User: The target is a YjbQ family protein: MEQELDIRDITAEFAAAIKDSGLKDGIATVFVPGATGAVTCLEYEPGVIADFQAAVERIAPRDMHYQHNINLSDGNGHGHVRAGLLGPSLSVPFAGGEPLLGVWQQVVLVNFDNRSRSRRVVIQAVGA

The starting minibinder is: GTVTVIIDLDENDKDEYGDANFKVTILKDTGGDPGESEEERRRRYRRRARRMKRRIEELRRLRRERERERRQ

Computed backbone of the complex, before any changes:
């Protein structure tokens, strides 16, 4: 299996940003600036990750015609489609300075590009 | 109040556990004093970023320990 998806657990980063803010109750969002990056919640478990990768391939296959690849030379049309379908942001309420995530629910960053990239994540918390 | 933080993850620089090395930048927090100079604000943001980085590293360590216990 070549070019597995780069899926990273960023729950620690998300939780730390909320805790360090000093805000106790509110809503926090995470956003990936970039056309081929996305965020969602998954259980960060090898089986779930494998199943997620298989589903992504079925929905927007790597080896398919993409008009983006005709217009531009970077060959990552699948990455743009996948990122758009998954979405670049999510929001999680927090209370007591902690995000209200389930025990097996992690915030994950997904790189859908066909190349490795440094990725930026913006975390913004609003509350009191 | 509103707090905005940027996390930059470097995919080409990973630790022994496969976690990307990262940099924390504070763009806005709730604690700015009216009389604070720009340099004082930057120093405060740097201190908070260092504290947050230590917290992230600790949370990553605790998560790995919990994962190990679950598998054993």
């Amino acid at each position: 299996m070549e070019q597995e998806l780069d899926i990273r657990d960023i729950t620690a980063e998300f939780a730390a940003a909320i805790k360090d803010s000093g805000l106790k109750d509110g809503i926090a969002t995470v956003f990936v600036p970039g056309a081929t990056g996305a965020v969602t919640c998954l259980e960060y478990e090898p089986g779930v990750i494998a199943d997620f990768q298989a589903a992504v391939e079925r929905i927007a296959p790597r080896d398919m015609h993409y008009q983006h690849n005709i217009n531009l030379s970077d060959g990552n049309g699948h990455g743009h489609v996948r990122a758009g379908l998954l979405g670049p942001s999510l929001s999680v309420p927090f209370a007591g300075g902690e995000p209200l995530l389930g025990v097996w629910q992690q915030v994950v960053l997904v790189n859908f590009d066909n190349r490795s990239r440094s990725r930026r994540v913006v975390i913004q918390a609003v509350g009191a | 109040g509103t707090v905005t933080v940027i996390i930059d993850l470097d995919e080409n620089d990973k630790d022994e556990y496969g976690d990307a090395n990262f940099k924390v930048t504070i763009l806005k927090d709730t604690g700015g004093d009216p009389g604070e100079s720009e340099e004082e604000r930057r120093r405060r943001y740097r201190r908070r970023a260092r504290r947050m980085k230590r917290r992230i590293e600790e949370l990553r360590r605790l998560r790995r320990e919990r994962e190990r216990e679950r598998r054993q």

Advisor: All structures and outcomes here are computed by a prediction model, not measured in an assay.

User: What does Ile56→His do in the binder's helix?

Advisor: Predicted affinity is far lower. Ile56 rests against Ala12, Glu13 and Ala16 on the target's helix, whereas the histidine mutant cannot be placed reliably on the target. A polar ring is probably a poor match for a patch made largely of alanine methyl groups. The starting design remains the reference.

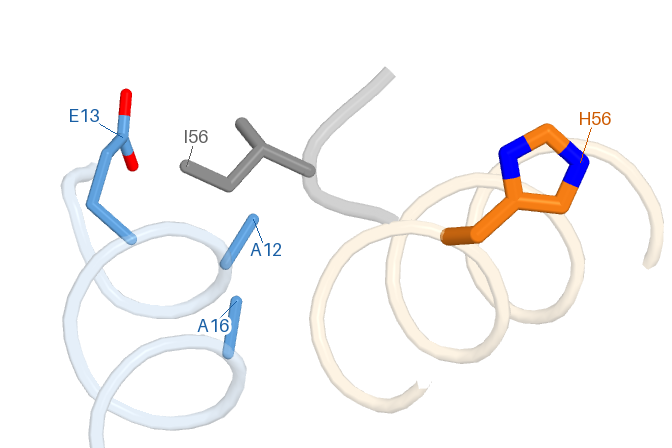
Ile56→His laid onto the earlier pose, with the old side chain gray, the new one orange and target Ala12, Glu13 and Ala16 blue. In every panel, a dashed line is a polar contact in that particular model; the text goes by what most predictions agree on, which may be fewer bonds.

User: What about Asp8→Trp, in the binder's first strand?

Advisor: This change is expected to hurt and is dropped. Asp8 forms a salt bridge with target Arg120. Tryptophan still lies against that arginine but offers no negative charge. New contacts elsewhere, including a salt bridge from binder Arg63 to target Asp9, apparently do not make up for the lost polar pairing.

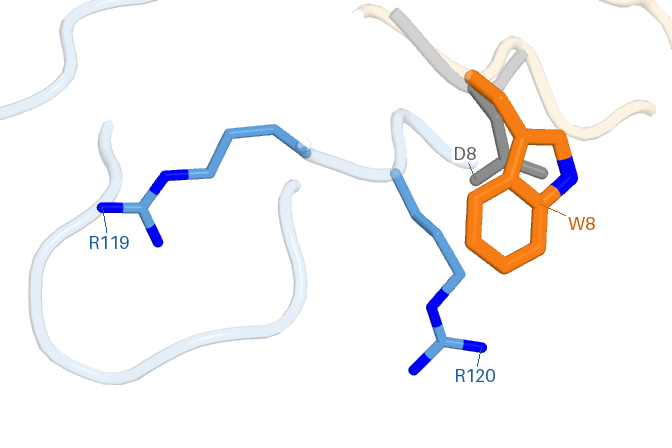
Asp8→Trp beside target Arg119 and Arg120.

User: And Ala20→Pro, in a binder loop?

Advisor: The modelled interaction gets stronger. Alanine has no consistent partner on the target, while proline sits against target Arg8. Its ring also restricts the backbone, which may hold the loop in a useful shape. Although binder Val5 loses contact with target Ala17, this mutant becomes the reference.

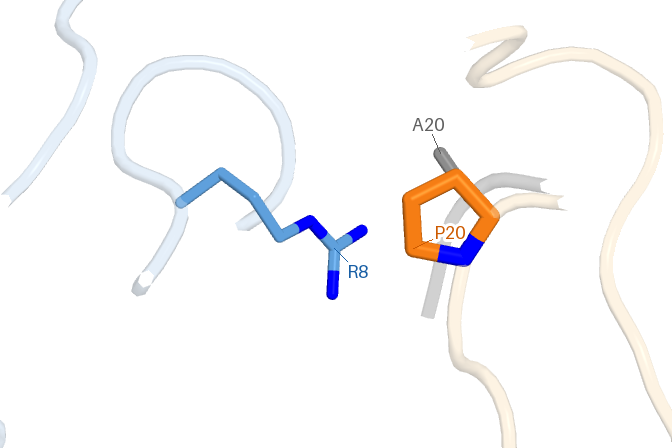
Ala20→Pro with target Arg8.

User: How does Val3→Trp in the first strand compare?

Advisor: Predicted affinity stays about the same, so Val3 remains. Both residues touch target Ser21 and share a backbone hydrogen bond with target Ala125. The larger indole also presses against target Asp20 and Ala125 and hydrogen-bonds to the backbone of Ala17. However, binder Arg48 and Arg51 lose their salt bridges to target Asp20, so gains and losses may cancel.

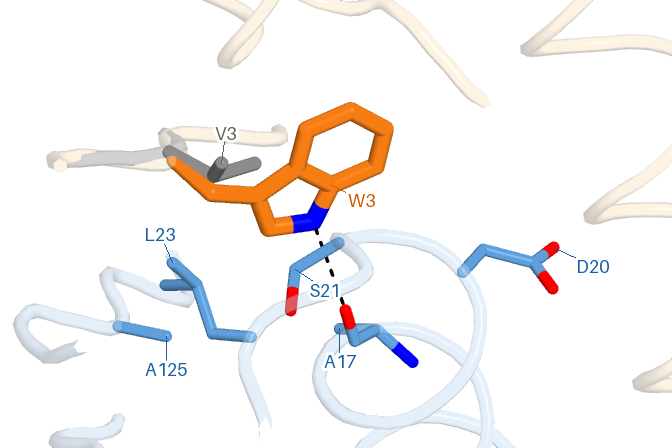
Val3→Trp among target Ala17, Asp20, Ser21, Leu23 and Ala125.

User: What happens with Asp8→Glu?

Advisor: It makes little difference to the modelled interaction and is not kept. The longer acid stays against target Arg120 but exchanges the salt bridge for a hydrogen bond to target Ser118. One polar contact seems able to stand in for the other, something tryptophan does not manage.

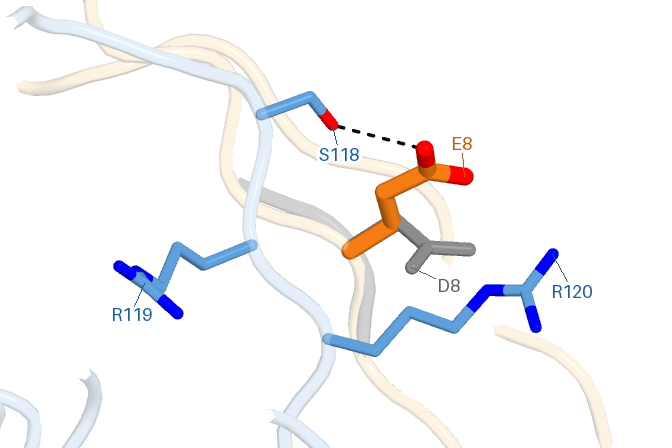
Asp8→Glu near target Ser118, Arg119 and Arg120.

User: What about Val5→Met/Arg51→Tyr, in the strand and helix respectively?

Advisor: Together they are expected to hurt a great deal, and the reference stands. Met5 keeps the backbone bond to target Ile123 and reaches target Ala17. Tyr51 leans on target Asp20 but cannot form arginine's salt bridge. Binder Arg55 also comes away from target Ala16 and Lys19, and binder Ile7 from target Val121. Lost charge pairing or crowding could be responsible, but the two changes cannot be judged separately.

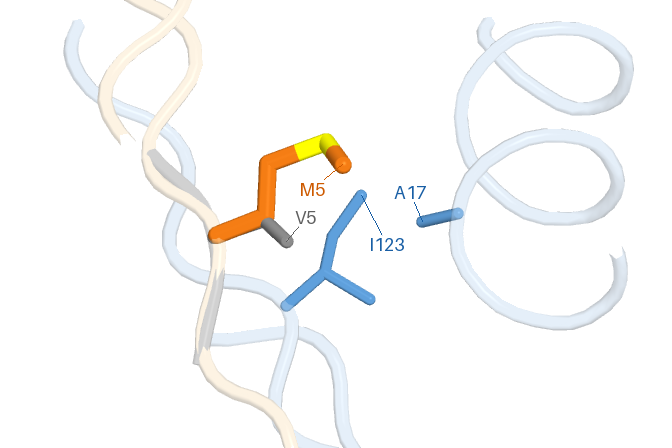
Val5→Met with target Ala17 and Ile123.

User: How does Thr4→Met fare in the strand?

Advisor: The prediction is essentially unchanged. Threonine hydrogen-bonds to target Gln124, whereas methionine lies across target Val122 and Gln124, and binder Thr2 takes up a hydrogen bond to that glutamine. This looks like an even trade, and Thr4 stays.

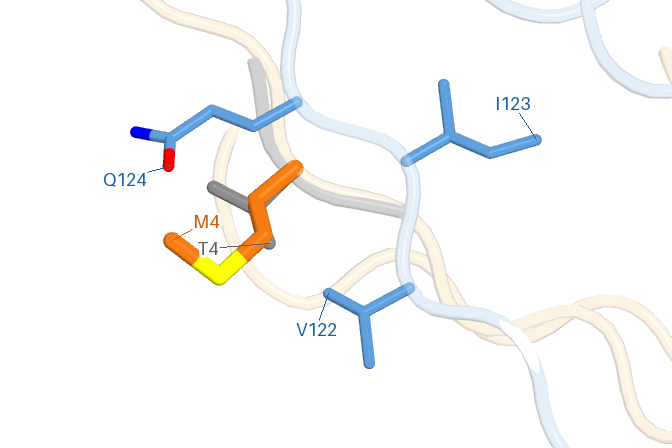
Thr4→Met alongside target Val122, Ile123 and Gln124.

User: And the loop change Thr30→Gln?

Advisor: It is expected neither to help nor to hurt. Threonine only grazes target Ser21 and Leu23. Glutamine is long enough to hydrogen-bond to the Ser21 backbone and rest on Leu23, but ordering a flexible side chain may cost as much as those contacts return. The reference keeps Thr30.

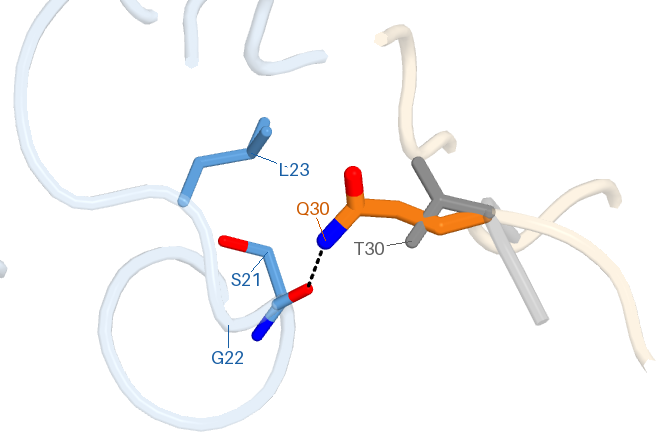
Thr30→Gln near target Ser21, Gly22 and Leu23.

User: What comes of Ile6→Ala/Met52→Ile?

Advisor: Predicted affinity is higher, and both changes enter the reference. In the strand, Ala6 still touches target Arg120 despite its smaller size. In the helix, Met52 contacts target Ala16, Ala17 and Asp20, while Ile52 retains only Asp20. Elsewhere, binder Val5 regains target Ala17, binder Thr4 settles against target Gln124, and the backbone of binder Leu9 bonds to target Ser118, though binder Ile7 leaves target Val121. Shorter side chains may let the strand seat better, but this mutant cannot show which change matters.

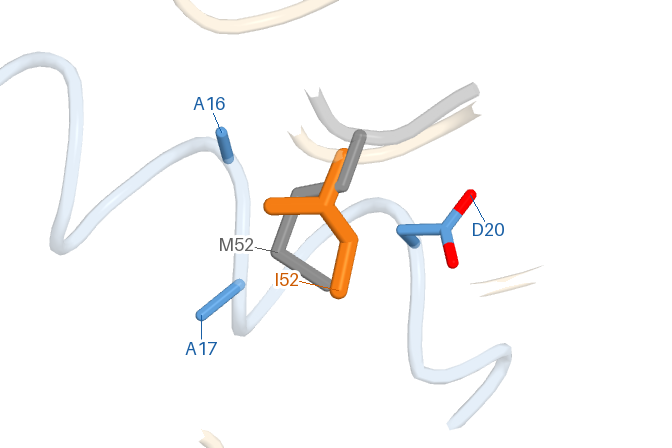
Met52→Ile facing target Ala16, Ala17 and Asp20.

User: What does Arg48→Leu do in the helix?

Advisor: It is expected to help and is carried forward. Arg48 touches target Asp20 and Ser21, with a salt bridge to Asp20 and a hydrogen bond to its backbone. Leucine simply rests against Asp20, and binder Arg55 now forms a salt bridge to it. With binder Arg51 also nearby, removing an arginine may relieve crowded positive charge while leaving the target's acid well paired.

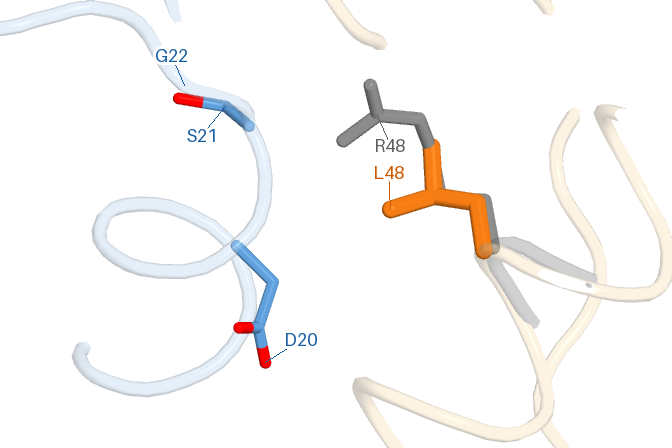
Arg48→Leu beside target Asp20, Ser21 and Gly22.

User: What about Gly1→Arg, at the start of the strand?

Advisor: The modelled interaction gets weaker, so Gly1 stays. The backbone bond to target Gly127 persists, and arginine adds contact with target Leu23 and a hydrogen bond to the backbone of target Ser21. These gains do not explain the decline.

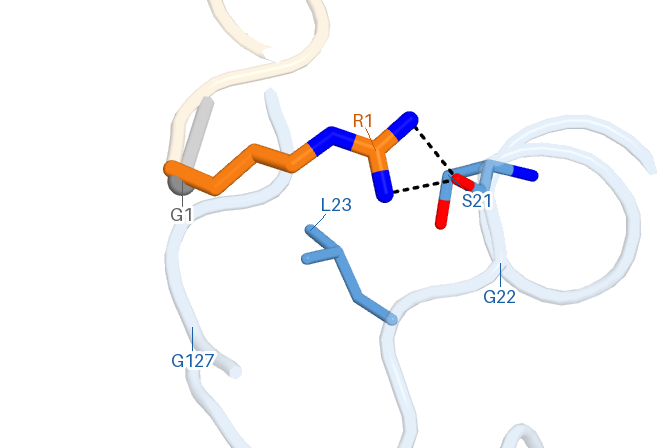
Gly1→Arg with target Ser21, Gly22, Leu23 and Gly127.

User: And Gly1→Tyr/Leu59→Trp?

Advisor: This pair gives lower predicted affinity, and neither change is kept. Tyr1 preserves the backbone bond to target Gly127 and reaches target Leu23. In the helix, Trp59 covers target Ala12 and Ala16 as leucine does, and adds Ala15. Again the contacts offer no clear cause. A preference for glycine at position 1 would fit both mutants there, but the tryptophan could also contribute.

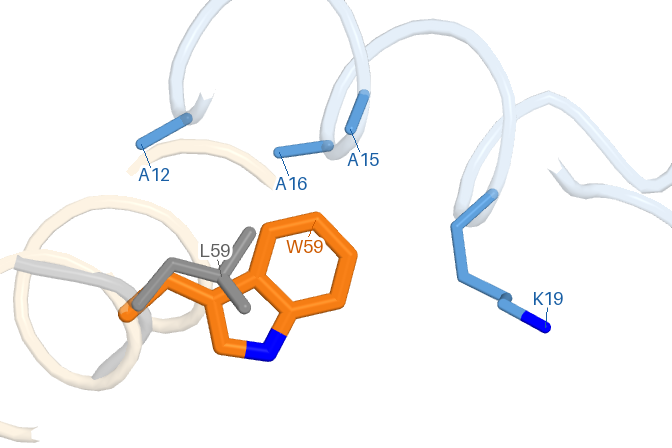
Leu59→Trp opposite target Ala12, Ala15, Ala16 and Lys19.

User: How does Asp8→Gly/Arg55→Pro turn out?

Advisor: The modelled interaction gets much weaker, with no dependable arrangement of the complex. In the reference, which stays as it is, Asp8 pairs with target Arg120, and Arg55 spans target Ala16, Lys19 and Asp20, forming a salt bridge to the last. Both charges disappear here. Glycine can also loosen a strand and proline tends to break a helix, so either change might disturb the binder's fold.

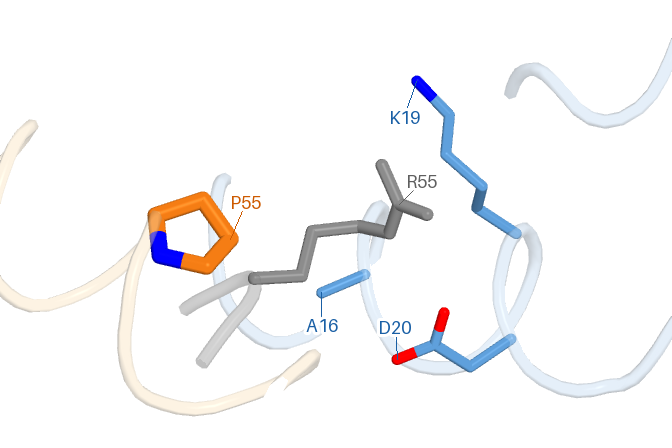
Arg55→Pro with target Ala16, Lys19 and Asp20.

User: What if Ile52→Met restores the original helix residue?

Advisor: Predicted affinity hardly moves, and Ile52 is retained. Methionine keeps target Asp20 and picks up target Ala17 as binder Val5 lets go of it, suggesting that either can cover that alanine. This hints that Ile6→Ala matters more in the earlier pair, although the background now differs by Leu48.

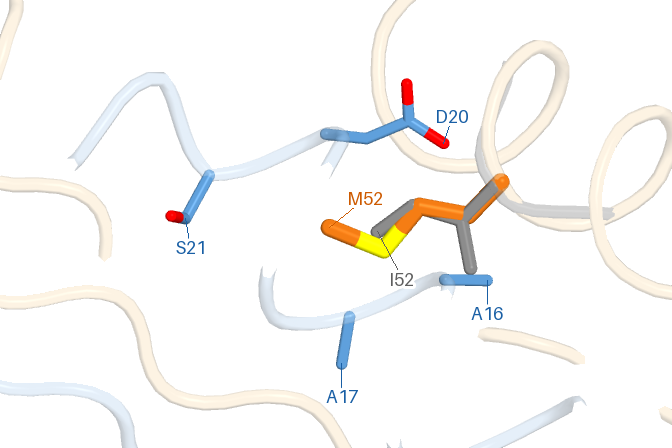
Ile52→Met near target Ala16, Ala17, Asp20 and Ser21.

User: What about Pro20→Glu/Arg55→Trp?

Advisor: A large drop in predicted affinity leaves the reference in place. Like proline, Glu20 touches target Arg8, and it adds a salt bridge there. But it lies near the negative charge of target Asp6, and binder Glu11 and Asp19 lose their own bridges to Arg8. Trp55 still covers target Ala16, Lys19 and Asp20, without arginine's salt bridge, and binder Leu48 loses contact with Asp20. Disturbed charge pairing at either site could account for the result.

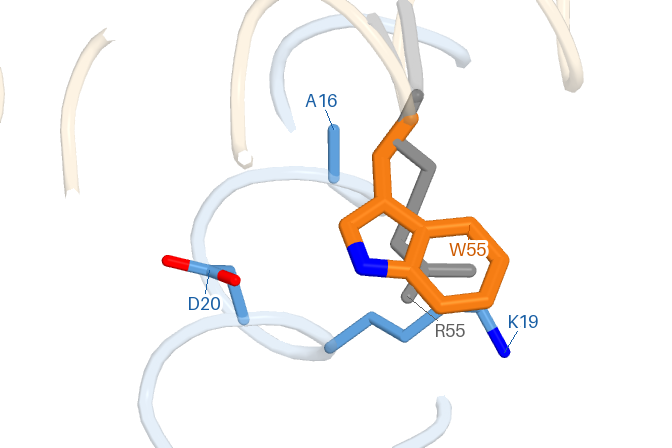
Arg55→Trp against target Ala16, Lys19 and Asp20.

User: And Asp8→Gln?

Advisor: The modelled interaction is about as strong as before, so Asp8 stays. Like glutamate, glutamine remains against target Arg120 and replaces the salt bridge with a hydrogen bond to target Ser118. Since glutamine is neutral, this position appears to need a polar contact more than a negative charge.

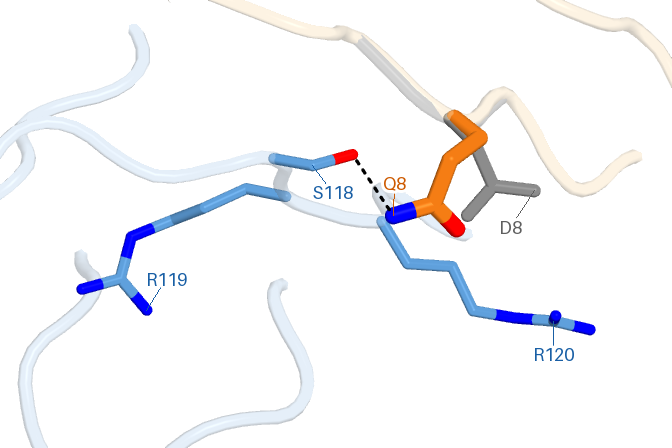
Asp8→Gln beside target Ser118, Arg119 and Arg120.

User: Which design comes out best overall?

Advisor: The one carrying Ile6→Ala/Ala20→Pro/Arg48→Leu/Met52→Ile. Its predicted affinity is far higher than the starting design's, and its interface is modelled with confidence.

Its sequence is: GTVTVAIDLDENDKDEYGDPNFKVTILKDTGGDPGESEEERRRRYRRLARRIKRRIEELRRLRRERERERRQ

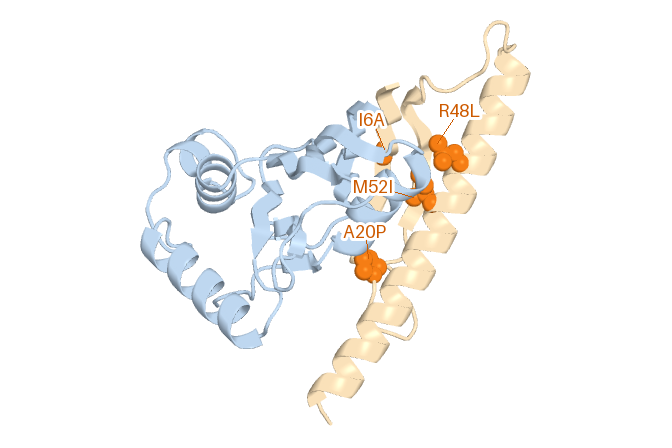
The whole final complex, with the target pale blue, the binder pale orange and the side chains that differ from the start as orange spheres.

User: So what does this target want from a binder?

Advisor: The predictions favor a strand that pairs with the target's sheet and a helix that lies along the target's helix. Binder positions 1, 3, 5, 7 and 9 make backbone hydrogen bonds with target Gly127, Ala125, Ile123, Val121 and Arg119. Glycine does best of the residues tried at position 1, alanine suffices at 6, and larger side chains at 3 and 4 bring no gain. Position 8 suits Asp, Glu or Gln, making a polar contact with target Arg120 or Ser118.

On the binder's helix, the favored pattern is aliphatic side chains at 48, 52, 56 and 59, with methionine also acceptable at 52. Arginines meet the target's acids: 51 and 55 at Asp20, 60 at Glu13, and 63 at Asp9. In the binder's loop, Pro20 is favored against target Arg8, with binder Glu11 and Asp19 supplying the opposite charge.

The predictions argue against histidine at binder position 56, tryptophan at 8 and arginine at 1. Replacing binder Arg51 or Arg55 also looks risky, though that evidence comes only from paired changes. Extra contacts from a bigger side chain are not enough on their own to raise predicted affinity.